The target is L-2-amino-thiazoline-4-carboxylic acid hydrolase from Candidatus Thorarchaeota.

Target sequence: MKDLDERDEELRELVTQIRAARSKPKKLKDLLEKYENEFGPEAEKRVLEIIAENTEKLWVSIAEERENNDIDGILDTLWKSFEQVGGEFTVERTGTSAQIHCTKCPMADTYIKIGKPEYGLIFHCSTDPHIVAGFNPEMEFRITKKLMSSDECCDHYYHLK

Starting minibinder: MEKTLEEKAEELLKEVEEMIEDLEKGKFVSKDEVIDAAVILWFYEGEPLASKLLKAFQKAIKQ

Every structure and binding outcome here is a computational prediction, and none comes from an assay.

## Swapping aromatics

Is the I35V, D36E, F43W, F57Q mutant a better binder than the starting design? No, it is predicted to be poorer. In the binder's second helix, Trp43 keeps Phe43's contacts and also reaches the target's His124. But Glu36 trades Asp36's salt bridge to target Lys80 for a hydrogen bond to Gln84, and Gln57 loses Phe57's contact with target Glu65. Those losses may outweigh what the larger ring adds.

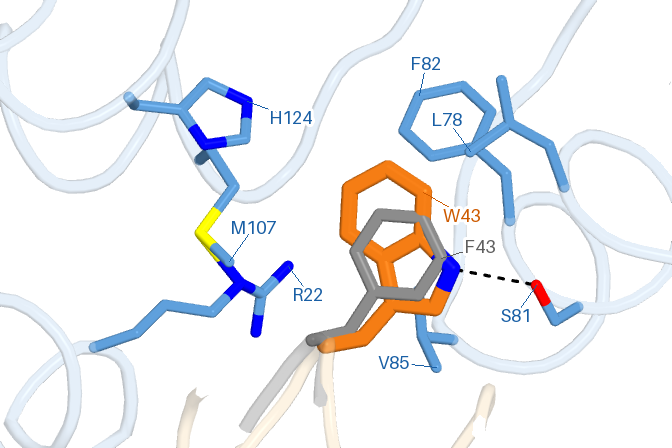
F43W beside target Leu78, Phe82 and His124, with the old side chain gray, the new one orange and target residues blue. The close-ups each come from a single predicted structure, whose polar contacts are dashed; the text follows the consensus of the predictions, so the two can differ.

## Around the loop

Can D36Y, E45Y, G46E and E47N be regarded as beneficial? No, they are predicted to be detrimental. The binder's Glu47, at the start of its third helix, forms a salt bridge with target Arg19. Neutral Asn47 cannot, though Glu46 in the neighboring loop takes over. Binder Tyr36 packs against the target but gives up the Lys80 salt bridge. Moving an acid along the chain may not be an even trade.

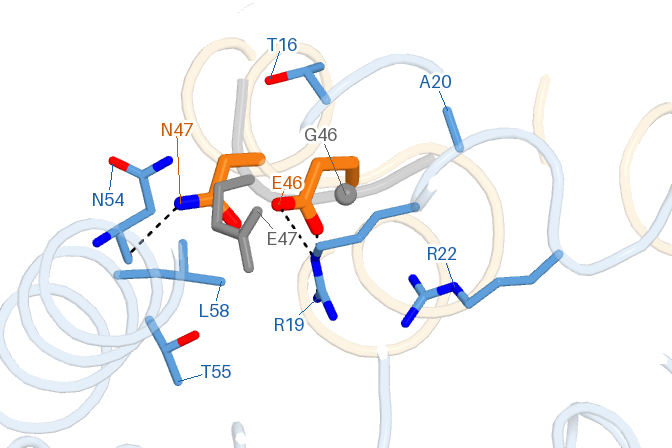
E47N and G46E near target Thr16, Arg19 and Asn54.

## Replacing glutamates

After E6K, Y44I, E45I and E47L, how well does the binder bind? Probably far less well, the prediction says. Binder Leu47 still packs on target Asn54 and Leu58, but has no charge to offer Arg19. Lys6, in the first helix, loses Glu6's contact with target Lys24, plausibly through repulsion, and Ile44 keeps only the Val85 side of Tyr44's packing. Stripping acids from beside basic target residues is a likely cost.

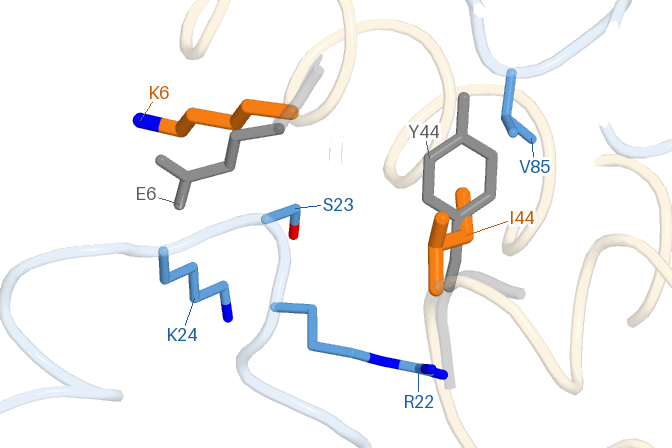
Y44I and E6K near target Ser23, Lys24 and Val85.

## Moving tyrosines

Does the K31Y, V39Y, Y44I, P48Y mutant bind better than the best design so far? No, it is predicted to be much poorer. The binder's small Val39 sits against target Trp59 and Ser81, whereas Tyr39 meets Ile62 and Thr77 instead, suggesting that the ring doesn't fit the original spot. Binder Tyr48 also loses Pro48's contact with target Thr16. A new hydrogen bond from Tyr31 to the target's Glu65 backbone doesn't appear to compensate.

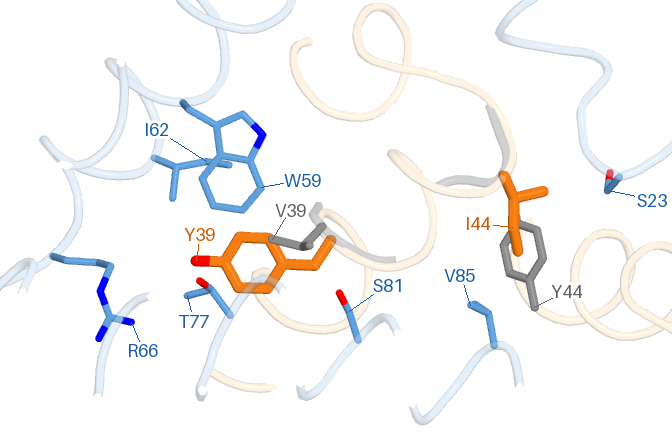
V39Y and Y44I with target Trp59, Ile62, Thr77 and Val85.

## Shifting a proline

Do E6K, E47P, P48L and L54I help the binder engage its target? No, they are predicted to be highly detrimental. The model cannot place this mutant with confidence, so there are no new contacts to compare. It gives up the binder's Glu47, which pairs with target Arg19, and moves a rigid proline at the start of the third helix. Either could matter.

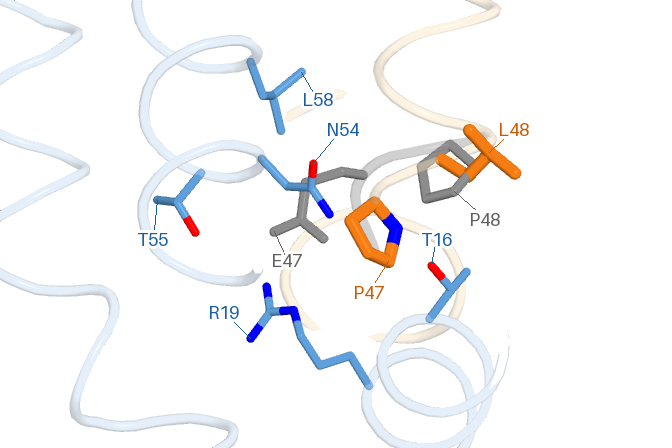
E47P and P48L with target Thr16, Arg19 and Asn54.

## Leucine for phenylalanine

How does the binder fare with A9F, K31R, F43L and G46A? It is expected to bind less well. The binder's Phe43 fills a largely hydrophobic pocket lined by target Leu78, Ser81, Phe82, Val85 and Met107. Leu43 no longer reaches Leu78 or Val85, so it probably underfills the space. The mutant falls behind even though its Arg31 gains a salt bridge to target Glu65.

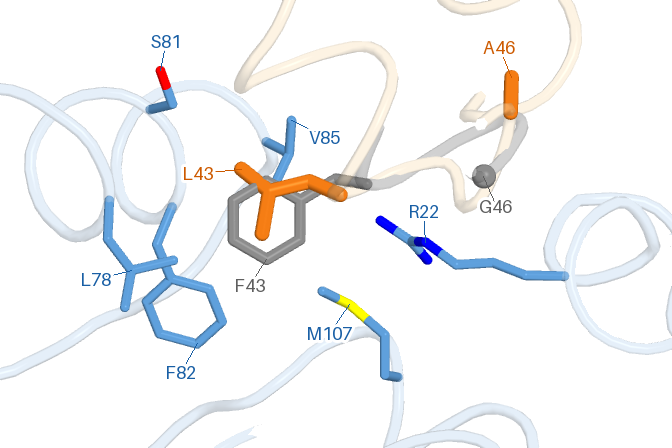
F43L and G46A with target Arg22, Leu78, Phe82 and Val85.

## A branched side chain at 43

Is the F43I, Y44F, E47N, A50R version a better binder? No, it is predicted to be far poorer. Binder Ile43 keeps the backbone hydrogen bond to target Arg22 but loses Leu78, Phe82 and Met107. Asn47 and Arg50 find no stable partners, where Glu47 held target Arg19 and Ala50 touched Leu58. Weakening two regions together may explain the size of the drop.

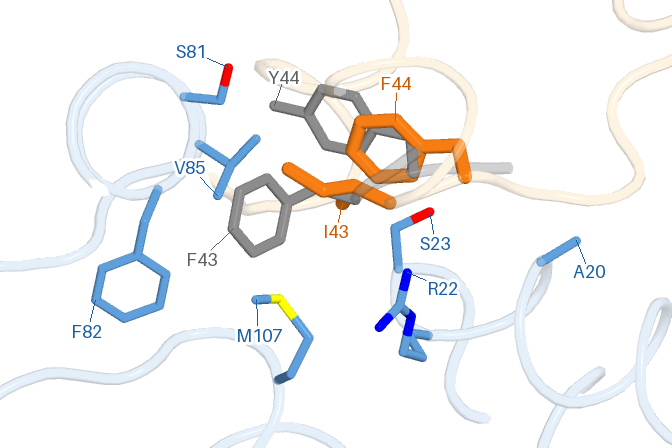
F43I and Y44F near target Arg22, Phe82, Val85 and Met107.

## The tryptophan

Are L5T, E6H, K31Y and W42L beneficial? No, they are predicted to do a great deal of harm, and no reliable bound arrangement emerges. The binder's Trp42 normally lies against target Leu58, Trp59, Thr127 and Ile131, a broad surface that leucine would struggle to cover. That makes W42L the natural suspect, although it isn't tested alone.

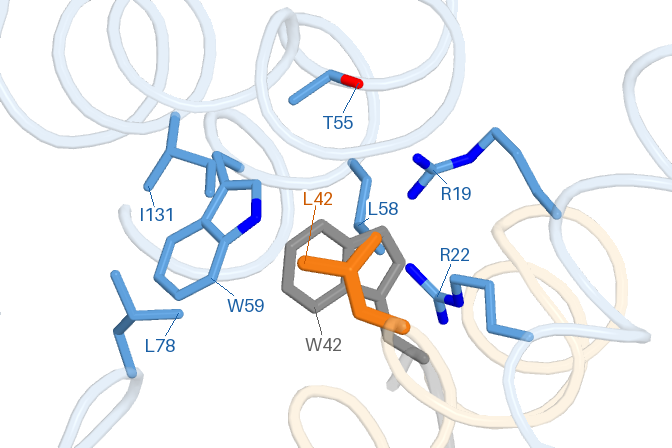
W42L with target Leu58, Trp59, Leu78 and Ile131.

## Two new charges

After L5T, V39E, E45R and L54V, how well does it bind? Much less well, according to the model. Binder Glu39 hydrogen-bonds to target Ser81 but loses Val39's packing on Trp59, and a charge is probably costly in this greasy spot. Binder Arg45 lands near the target's equally positive Lys24, while Thr5 falls short of Pro106, which Leu5 touched.

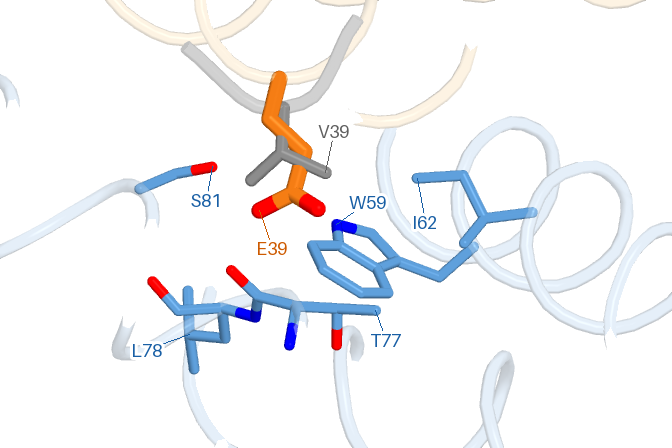
V39E among target Trp59, Thr77 and Ser81.

## Trading amides

Is the L12N, E45L, A56Q, Q58K mutant better than the best design so far? Yes, it is predicted to be the better binder. In the third helix, Gln58 offered a hydrogen bond to target Glu65, while positive Lys58 forms salt bridges with both Glu64 and Glu65. In the first, Asn12 hydrogen-bonds to the side chain and backbone of target Gln84, where Leu12 had no lasting contact. Leu45 only grazes the target and Gln56 has no stable partner, so the new polar contacts are the likeliest explanation. All four mutations carry forward.

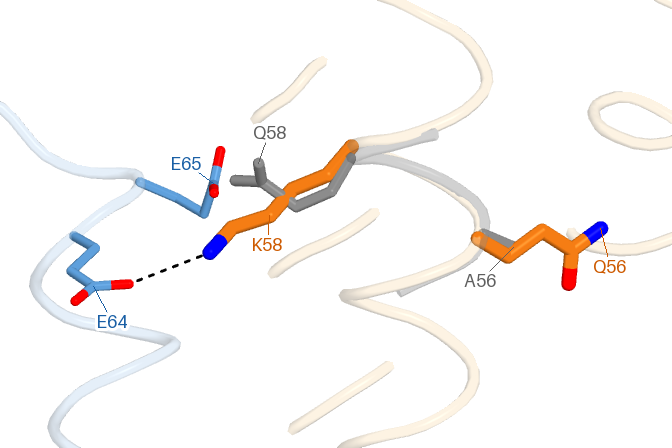
Q58K and A56Q, with target Glu64 and Glu65.

## Hydrophobic substitutions

Can L5F, Y44I, S51L and L54M be considered beneficial? Yes, they are predicted to be. Binder Leu5 was by now resting on target Thr110, whereas Phe5 spreads across Arg22, Ser23, Pro106 and Met107. In the third helix, Leu51 packs on target Lys57 and Leu58, which Ser51 hardly reached, and Met54 adds Glu65 to Leu54's contacts with Ser61 and Ile62. Broader packing plausibly drives the gain. Y44I, which keeps target Val85 but drops Ser23, also appeared in two much poorer mutants and may be a passenger. All four join the best design so far.

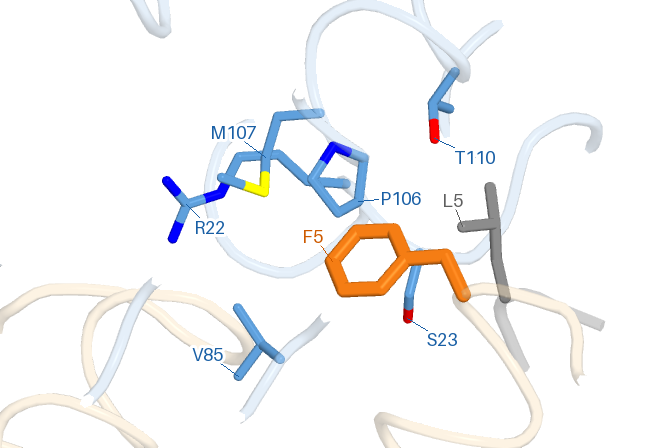
L5F with target Arg22, Ser23, Pro106, Met107 and Thr110.

## Arginine at 47

With F5I, K8L, E47R and M54I, how well does the binder bind? It is predicted to bind far less well. Binder Arg47 loses Glu47's hold on target Arg19, Asn54 and Thr55, as one might expect when positive faces positive. Ile5 covers only target Ser23 and Pro106, Ile54 only Ser61, and the binder's Asn12 loses its hydrogen bonds to Gln84.

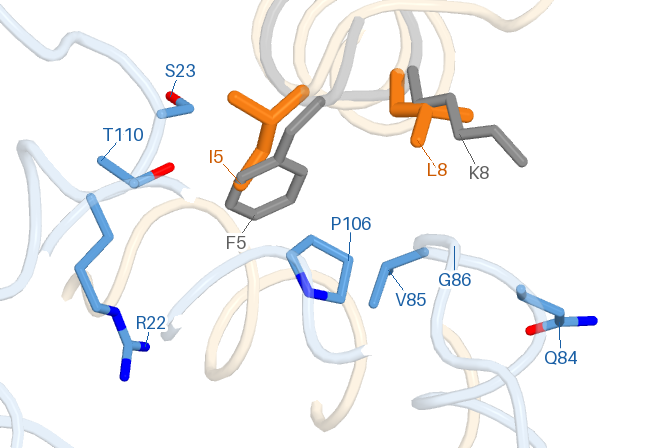
F5I and K8L near target Ser23, Val85 and Pro106.

## Acids along the third helix

Is the N12L, E47D, M54E, K58E version an improvement? No, it is predicted to be a much poorer binder. Asp47 keeps the charge but no longer pairs with target Arg19, probably because it is shorter. Binder Glu54 and Glu58 make no lasting contact, consistent with repulsion from the target's Glu64 and Glu65. Leu12 touches target Val85 but cannot make Asn12's hydrogen bonds.

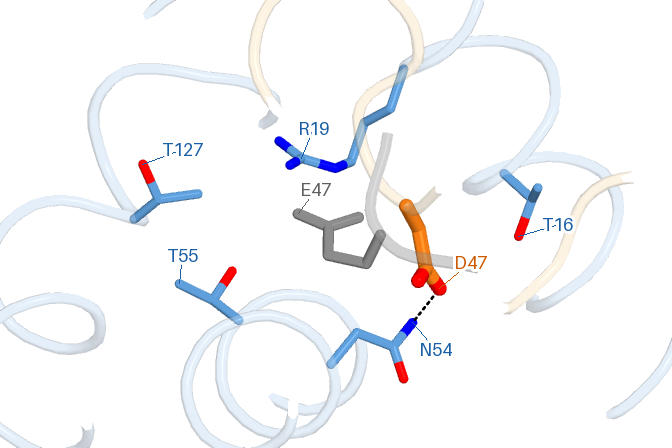
E47D with target Arg19, Asn54 and Thr55.

## The middle helix and position 54

Are D36S, I40M, I44L and M54E good for engagement? No, the predicted effect is detrimental. Binder Ser36 forfeits the salt bridge to target Lys80, and Leu44 only brushes Val85. Glu54 hydrogen-bonds to target Ser61 here, but lacks Met54's packing on Ile62 and Glu65. Met40 touches more of the target than Ile40 did, apparently without covering those losses.

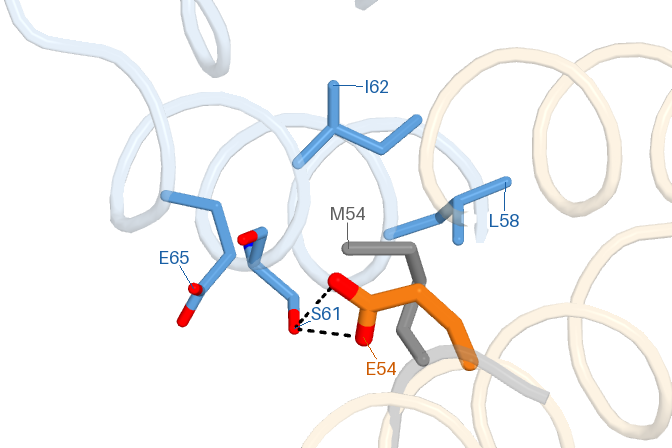
M54E beside target Ser61, Ile62 and Glu65.

## Glycine in a helix

After E15F, P48N, M54G and K58V, how good is binding? Probably weaker than before, by prediction. Binder Gly54 has no side chain to pack on the target and may also loosen its own helix. Val58 still touches target Glu65 but cannot form Lys58's salt bridges. Asn48 adds a hydrogen bond to target Thr16, while Phe15 finds nothing to rest on.

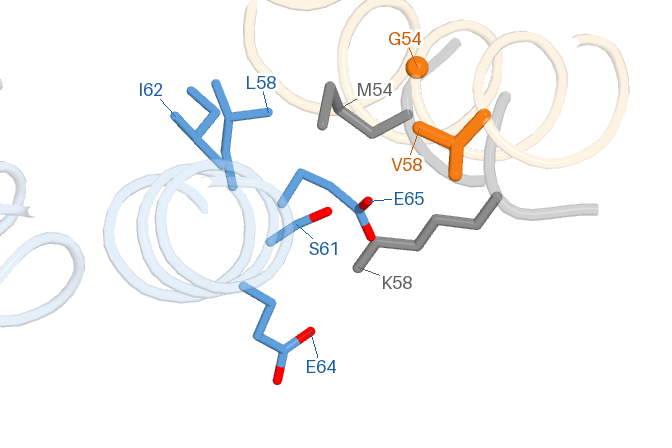
K58V and M54G near target Ile62, Glu64 and Glu65.

## Replacing lysines

Does the K8N, A9L, L51I, K58Y mutant beat the best design so far? No, it is predicted to bind more poorly. Binder Ile51 preserves Leu51's contacts, and Asn8 and Leu9 add new ones around target Val85. Tyr58, however, scarcely meets target Glu65. Losing the positive charge opposite that acidic patch is a plausible cause.

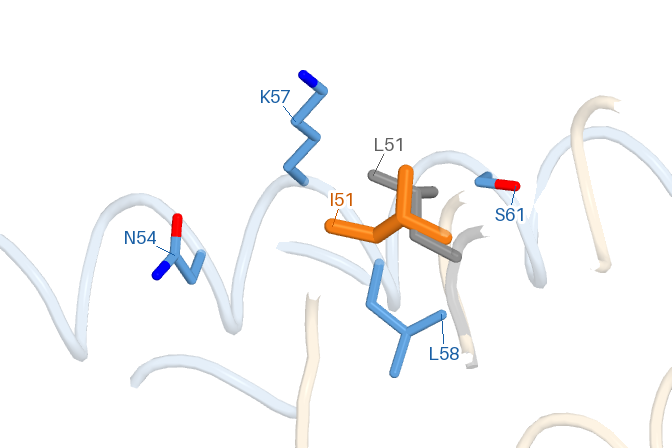
L51I next to target Lys57 and Leu58.

## Shorter and longer side chains

Can E6G, E47D, A50L and F57W be counted as beneficial? No, they are predicted to be strongly detrimental. Binder Gly6 drops the salt bridge that Glu6 now makes with target Lys24, and Asp47 again misses Arg19. The bulkier residues offer no new partners: Leu50 touches target Leu58 just as Ala50 did, and Trp57 makes no stable contact.

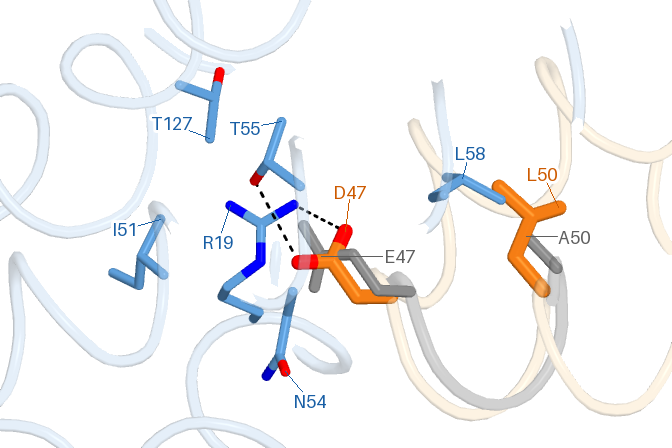
E47D and A50L with target Arg19, Asn54 and Leu58.

## Earlier residues and a charge reversal

Following F5L, I44Y, M54L and K58E, how well does it bind? Less well, the model predicts. Binder Leu5 loses Phe5's contacts with target Arg22, Pro106 and Met107, and Leu54 loses Glu65, though Tyr44 regains Ser23. Binder Glu58 sets a negative charge beside target Glu65, so the three reversions can't be judged apart from that likely repulsion.

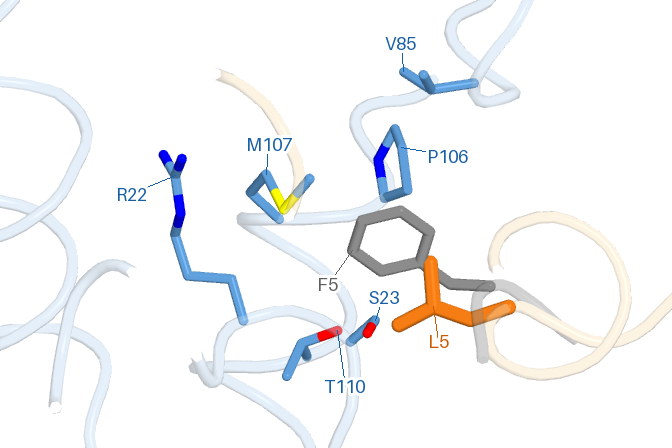
F5L with target Ser23, Pro106, Met107 and Thr110.

## What this target wants

The best design overall carries L5F, L12N, Y44I, E45L, S51L, L54M, A56Q and Q58K. It is predicted to bind better than the start, with a confidently modelled interface.

Final sequence: MEKTFEEKAEENLKEVEEMIEDLEKGKFVSKDEVIDAAVILWFILGEPLALKLMKQFKKAIKQ

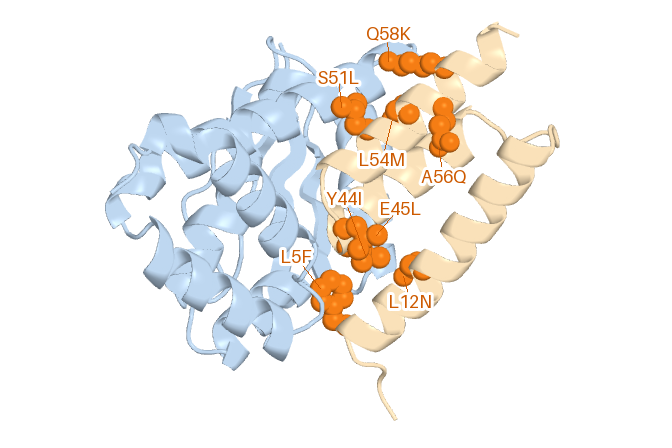
The final complex, with the target pale blue, the binder pale orange and side chains that differ from the start as orange spheres.

Mutations always came in groups, so any lesson about one position is an inference. The predictions favor a hydrophobic center on the binder's second helix: Trp42 against target Leu58, Trp59 and Ile131, Phe43 in the pocket around Phe82, and a small, nonpolar Val39. Around it, they favor Phe5 over target Pro106 and Met107, Leu51 on Lys57 and Leu58, and Met54 along Ser61 and Ile62.

At the edges, they favor matched polar partners. Binder Glu47 pairs with target Arg19, and every mutant that replaces it, even with aspartate, is predicted to do worse. Binder Glu6 and Asp36 meet target Lys24 and Lys80, Lys58 meets Glu64 and Glu65, and Asn12 hydrogen-bonds to Gln84.

On these predictions, avoid shrinking the binder's aromatics at 5, 42 and 43, putting bulk or charge at 39, removing the glutamate at 47, or adding acids at 54 and 58.